Minibinder changes against a Bacteroidota 8-oxo-dGTP diphosphatase

A proline in a loop leading into a β-strand marked the site on the target, 8-oxo-dGTP diphosphatase from Bacteroidota, where a 63-residue minibinder was modelled. All structures were computed, and each verdict on binding came from calculation rather than measurement.

Target sequence: MPDIFLIPVCCAIIEHEGKVLIAQRHAHTSNAYYWEFPGGKQEENESAEECLIREIREELSVKIHIKEQLKPVVHHYPDKSIELIPFVCNYDGSPVKPEEHKKVLWIQIEQFGDFQWSAADVKVWEQYINRFRK

Starting binder: SPAERAIRLIRSLEPGDSVSVLGYENDDGVIYADLRIKKDGIFIDIRVTSEEQETVWKVMPNQ

The two are predicted to dock like this:
Amino acid sequence: MPDIFLIPVCCAIIEHEGKVLIAQRHAHTSNAYYWEFPGGKQEENESAEECLIREIREELSVKIHIKEQLKPVVHHYPDKSIELIPFVCNYDGSPVKPEEHKKVLWIQIEQFGDFQWSAADVKVWEQYINRFRK
Amino acid sequence: SPAERAIRLIRSLEPGDSVSVLGYENDDGVIYADLRIKKDGIFIDIRVTSEEQETVWKVMPNQ
């Protein structure tokens, strides 16, 4: 029985002072200048939580505290499929150093739709904002 | 220096004033922070960096 192989990718919804951190991809990457939640591919010898903490420290030089995991999103590209695993986090308030992104912004959730997002990440922030609906 | 001017502005803040971080940008390996200062009912946006000579002052009065 063939199994669909999904590449596990973690991402962080980092909350601070009523805002959420979003990150813009670099010029020389796929989906250049598209916006995403920061994170990365889970490696074989780490948990999803370990992956996220490692990726955020590498990419942004900050320490995060994971509060909860949201429902994973499956996304199919022509050449691969991913499982995007989002985590809601706090961070320590230290200056952010975007080593791997062109730009990062602290935004209010009402602003999510004002940006051009990587396709998988749209489903993530839609899931996130639905938590606040009545 | 531009860094000294930014420091003096931040030091002049009083109760009711605020500083918030709007975001960060990586421009060819140099990290900039965009800050919004609310002082005397006016928003003042400045860009700062870890390197003193690259601090950029911007005054953006809000309407």

That proline was the target's P98. The binder's first strand paired with the target strand through backbone hydrogen bonds: L22 to W106, Y24 to V104 and N26 to K102. Binder Y24 also lay against target P95, V96, P98 and V104 and hydrogen-bonded to the V96 backbone. N26 bonded to the backbone of target P98, I31 rested on its ring, and E25 and D27 formed salt bridges with target K102. Every change below was made in the binder and compared with the incumbent, the best design up to that point.

The S50E variant was judged far worse in predicted binding than the starting design. S50, in the second helix, had no stable contact with the target, and the glutamate variant could not be placed with confidence. The contacts offered no explanation.

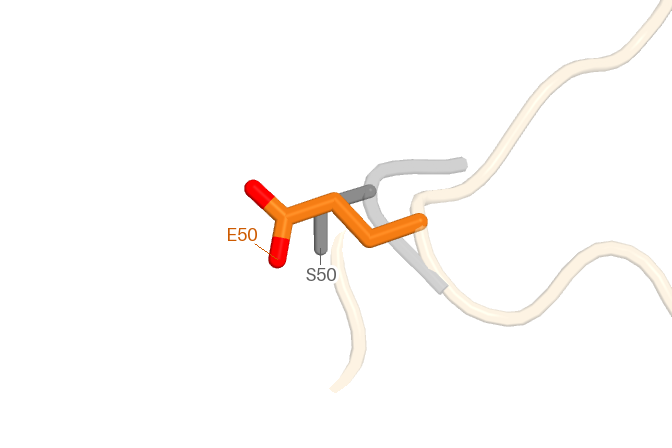
S50E on the earlier pose, with the old side chain gray and the new one orange; target residues, blue in the close-ups, are too distant to appear here. These views use one predicted model apiece and draw its polar contacts as dashes; some don't hold up in repeat predictions, and the text doesn't count them.

Predicted binding strength for N26K was far lower than for the incumbent. The asparagine had bonded to the backbones of target P98 and K102, whereas lysine gave no reliable binding arrangement. A long, positive side chain may have been a poor substitute for a short amide, especially beside the target's own lysine.

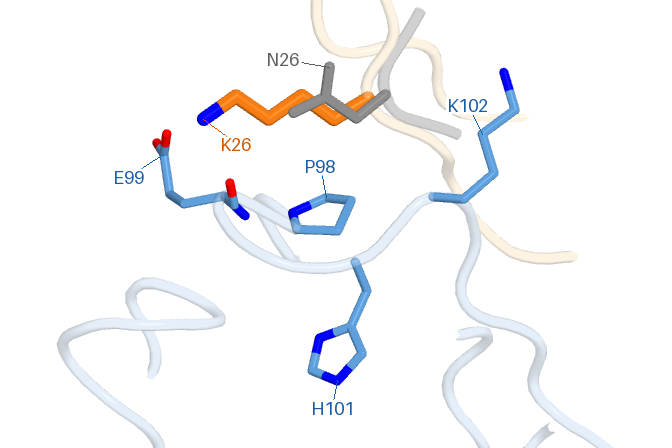
N26K on the earlier pose, with target P98, E99, H101 and K102.

With V21T+W57R in place, the binder was predicted to outbind the incumbent, and both changes were carried forward. Position 21, in the first strand, only grazed target W106 as either residue. In the second helix, W57 had made no lasting contact, but arginine bonded to the backbone of target G93 and lay against P95. Binder I31 also gained contact with target K97. The arginine's reach to the loop was a plausible cause, though neither change was tested alone.

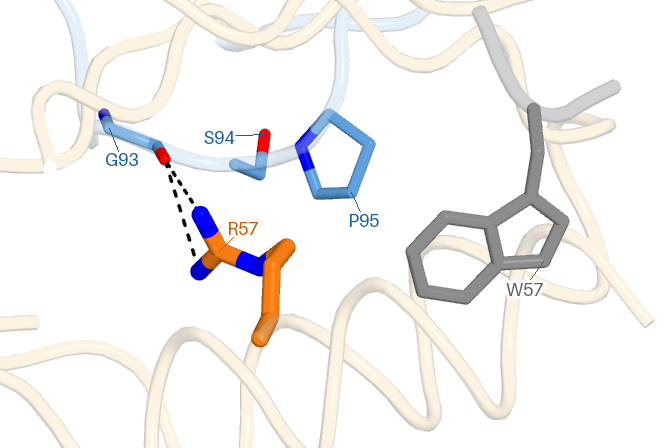
W57R, with the old binder laid onto the new pose, beside target G93, S94 and P95.

The modelled interface of Y24W was about as good as the incumbent's, and tyrosine stayed. Tryptophan kept the backbone pairing with target V104, the hydrogen bond to V96 and the packing on V96 and P98. It traded side-chain contact with P95 and V104 for W106. Both residues offer an aromatic ring with a hydrogen-bond donor, which may explain the tie.

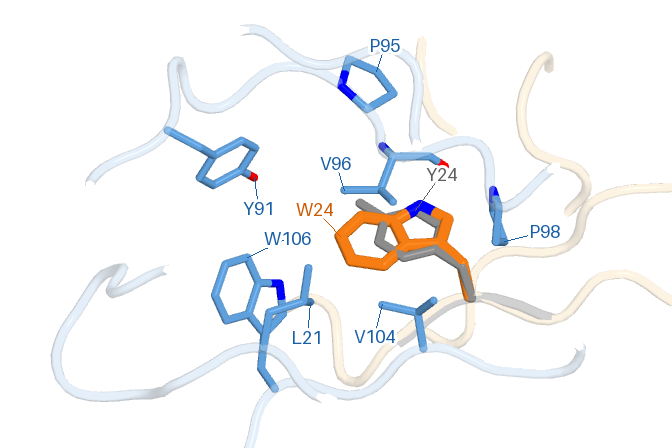
Y24W among target L21, Y91, P95, V96, P98, V104 and W106.

Next came E54P, which was predicted to hurt binding severely. E54 had only brushed target K97, yet the proline variant had no dependable placement. Proline lacks the backbone NH that a helix needs, so it may have distorted the second helix.

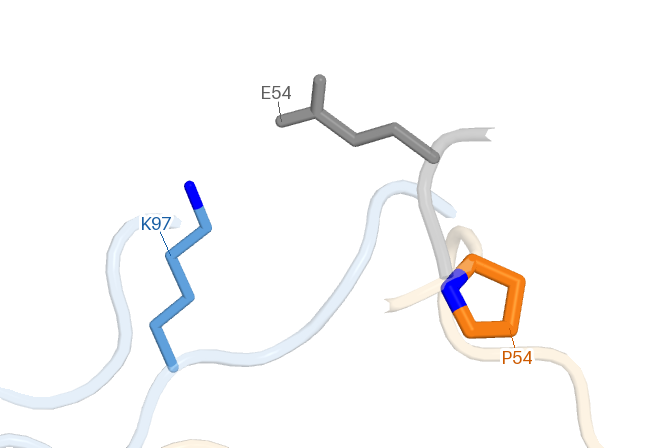
E54P on the earlier pose, near target K97.

Q53F was judged better in predicted binding and became the incumbent. The glutamine, in the second helix, had scarcely reached target P95, while phenylalanine packed against it. A nonpolar side chain probably made a better partner for the proline's hydrocarbon ring than a polar amide did.

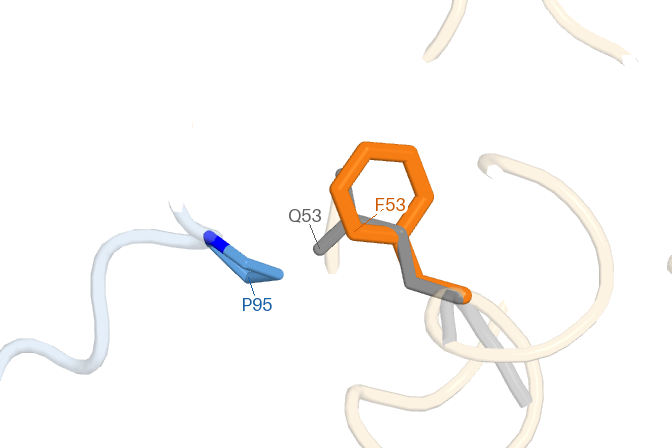
Q53F beside target P95.

Computed binding strength for I42V was about level with the incumbent's, so isoleucine was kept. Neither residue at this third-strand position held a contact with the target, and the loss of a methyl group there seemed to matter little.

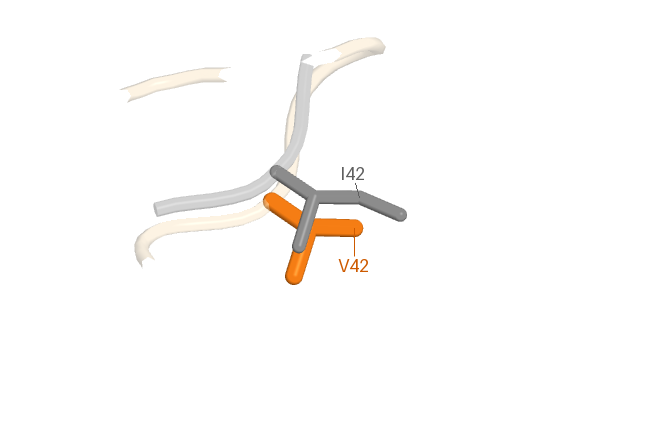
I42V, with no target residue near enough to be drawn.

With L22V in place, the binder appeared in the model to match the incumbent, which was retained. Leucine and valine made the same backbone hydrogen bond with target W106. A main-chain bond can survive a swap of side chains, particularly to one as comfortable in a strand as valine.

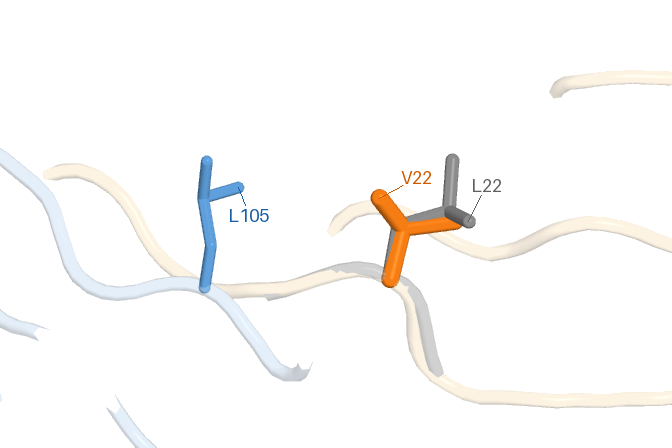
L22V next to target L105.

The interface of F53L was predicted to be roughly equal to the incumbent's, and phenylalanine remained. Leucine packed against target P95 as well. Taken with Q53F, this suggested that the position benefited from hydrophobic bulk and did not need an aromatic ring.

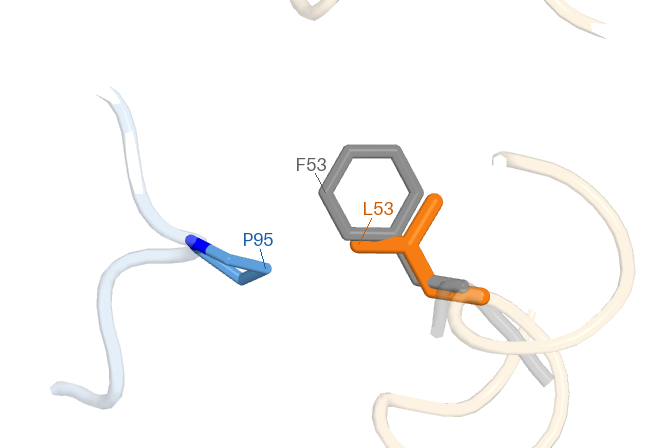
F53L beside target P95.

As for R57Y, it was predicted to help binding and was carried forward. The arginine's hydrogen bond to the backbone of target G93 was lost, but tyrosine lay along G93, S94 and P95. Binder E54 came into contact with P95, while Y24 moved off it. A flat ring spread over this stretch of small residues may have been worth more than the hydrogen bond. Aromatic character alone was evidently not enough, since the original tryptophan had not settled there.

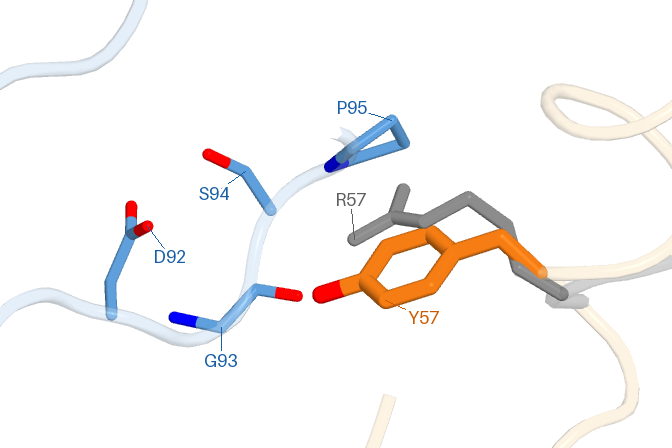
R57Y with target D92, G93, S94 and P95.

The Y24F+Y57T variant was judged far worse than the incumbent in predicted binding. F24 kept the strand pairing and the packing on target V96, P98 and V104, and also reached P95, but without a hydroxyl it lost the bond to the V96 backbone. The short T57 lost all lasting contact with the loop. Either loss could have been costly, and their shares could not be separated.

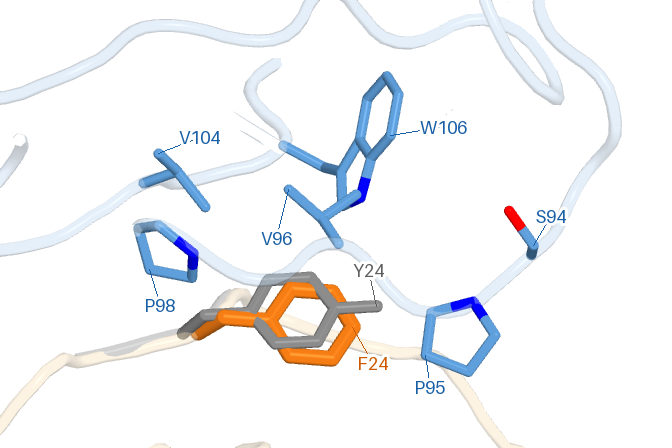
Y24F among target S94, P95, V96, P98, V104 and W106.

Predicted binding strength for S20D+Y57Q was lower than for the incumbent. S20, in the first strand, had no stable contact, and aspartate only skimmed target K19. Q57 bonded to the backbone of target G93 and touched P95, as arginine had, but gave up the tyrosine's packing on G93 and S94. Binder Y24 also lost its bond to target V96, and E54 its contact with P95. This fitted a preference for tyrosine at 57, although S20D may have contributed.

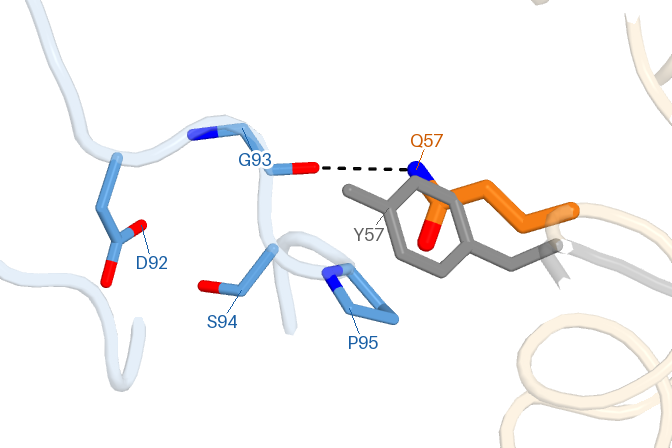
Y57Q with target D92, G93, S94 and P95.

With S20G+E25R in place, the binder was predicted to fall far short of the incumbent. S20 had no regular partner on the target, whereas E25 had packed against K102 and formed a salt bridge with it. The variant could not be positioned with confidence. Arginine might have repelled the lysine, and glycine might have loosened the pairing strand, but the two effects were not tested apart.

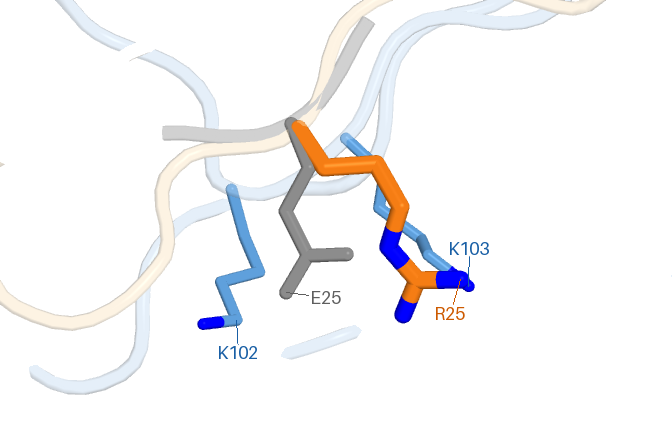
E25R on the earlier pose, near target K102 and K103.

The modelled interface of E54R was far worse than the incumbent's. By this stage, E54 packed against target P95 and formed a salt bridge with K97. Arginine kept neither contact and put a positive charge close to that lysine, so the likely cause was attraction turned into repulsion.

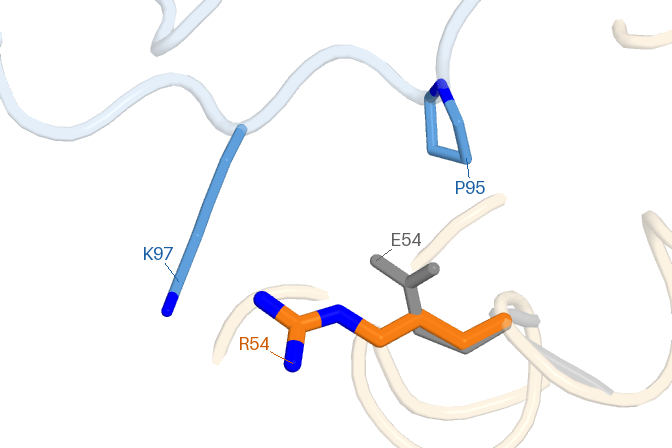
E54R near target P95 and K97.

Then came N26Y, which was predicted to hurt binding. Tyrosine kept the backbone pairing with target K102, added a further hydrogen bond to it, and packed against K102 and target H26. However, the asparagine's bond to the P98 backbone disappeared. Nearby, binder E25 lost its packing on K102, D27 its salt bridge, and I31 its contact with target K97. Like the lysine tried earlier, this larger residue seemed a poor fit where a small polar one had linked to the loop.

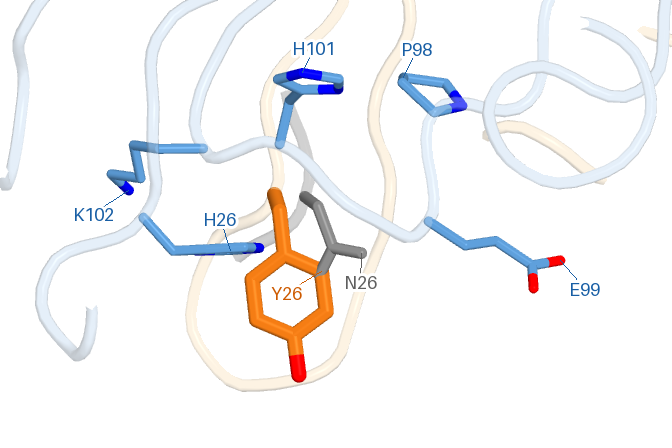
N26Y with target H26, P98, E99, H101 and K102.

The D27Y variant was judged worse in predicted binding and was not kept. The aspartate, in the first strand, had formed a salt bridge with target K102, which tyrosine hardly touched. Losing the negative charge probably accounted for the drop, even with E25 still in the sequence.

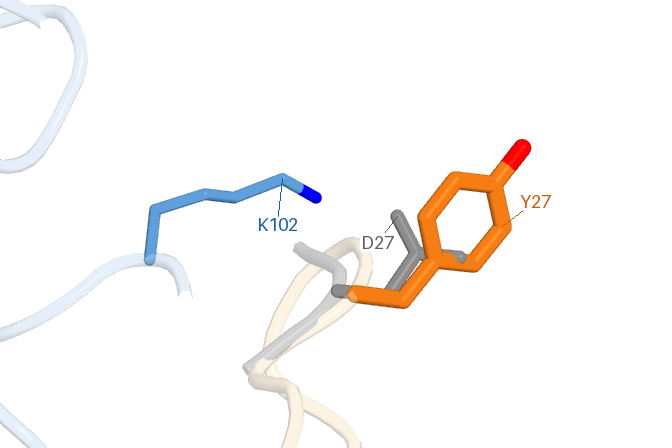
D27Y beside target K102.

The best design overall carried V21T+Q53F+W57Y relative to the start. It was predicted to bind far better than the starting design, and its interface was modelled with confidence.

Final binder: SPAERAIRLIRSLEPGDSVSTLGYENDDGVIYADLRIKKDGIFIDIRVTSEEFETVYKVMPNQ

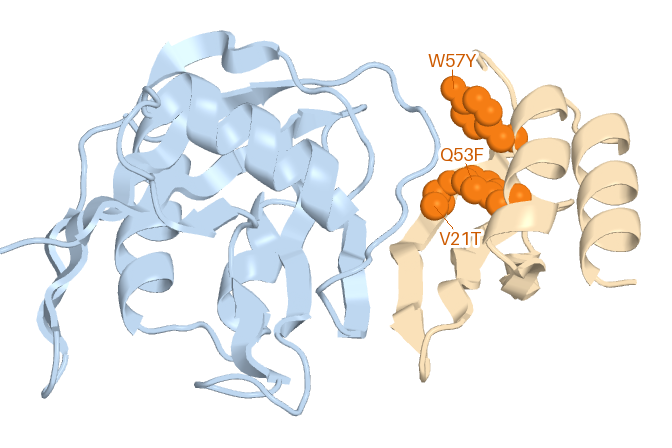
The whole final complex, with the target pale blue, the binder pale orange and the side chains that differ from the start as orange spheres.

For this target, the predictions favored a binder strand paired through positions 22, 24 and 26 with target W106, V104 and K102, together with a helix covering the loop from G93 to K97. Position 22 accepted leucine or valine. Position 24 suited an aromatic hydrogen-bond donor, tyrosine or tryptophan, over target V96 and P98, with binder I31 packed against the same loop. Position 26 did best as asparagine. On the helix, the models preferred phenylalanine or leucine at 53 against target P95, and tyrosine at 57 along G93 to P95. They favored acidic residues facing the target's lysines, at 54 for K97 and at 27 for K102, and probably at 25 too, though that was changed only in a pair. They disfavored positive charges beside those lysines, large residues at 26, proline at 54 and, for no evident reason, glutamate at 50.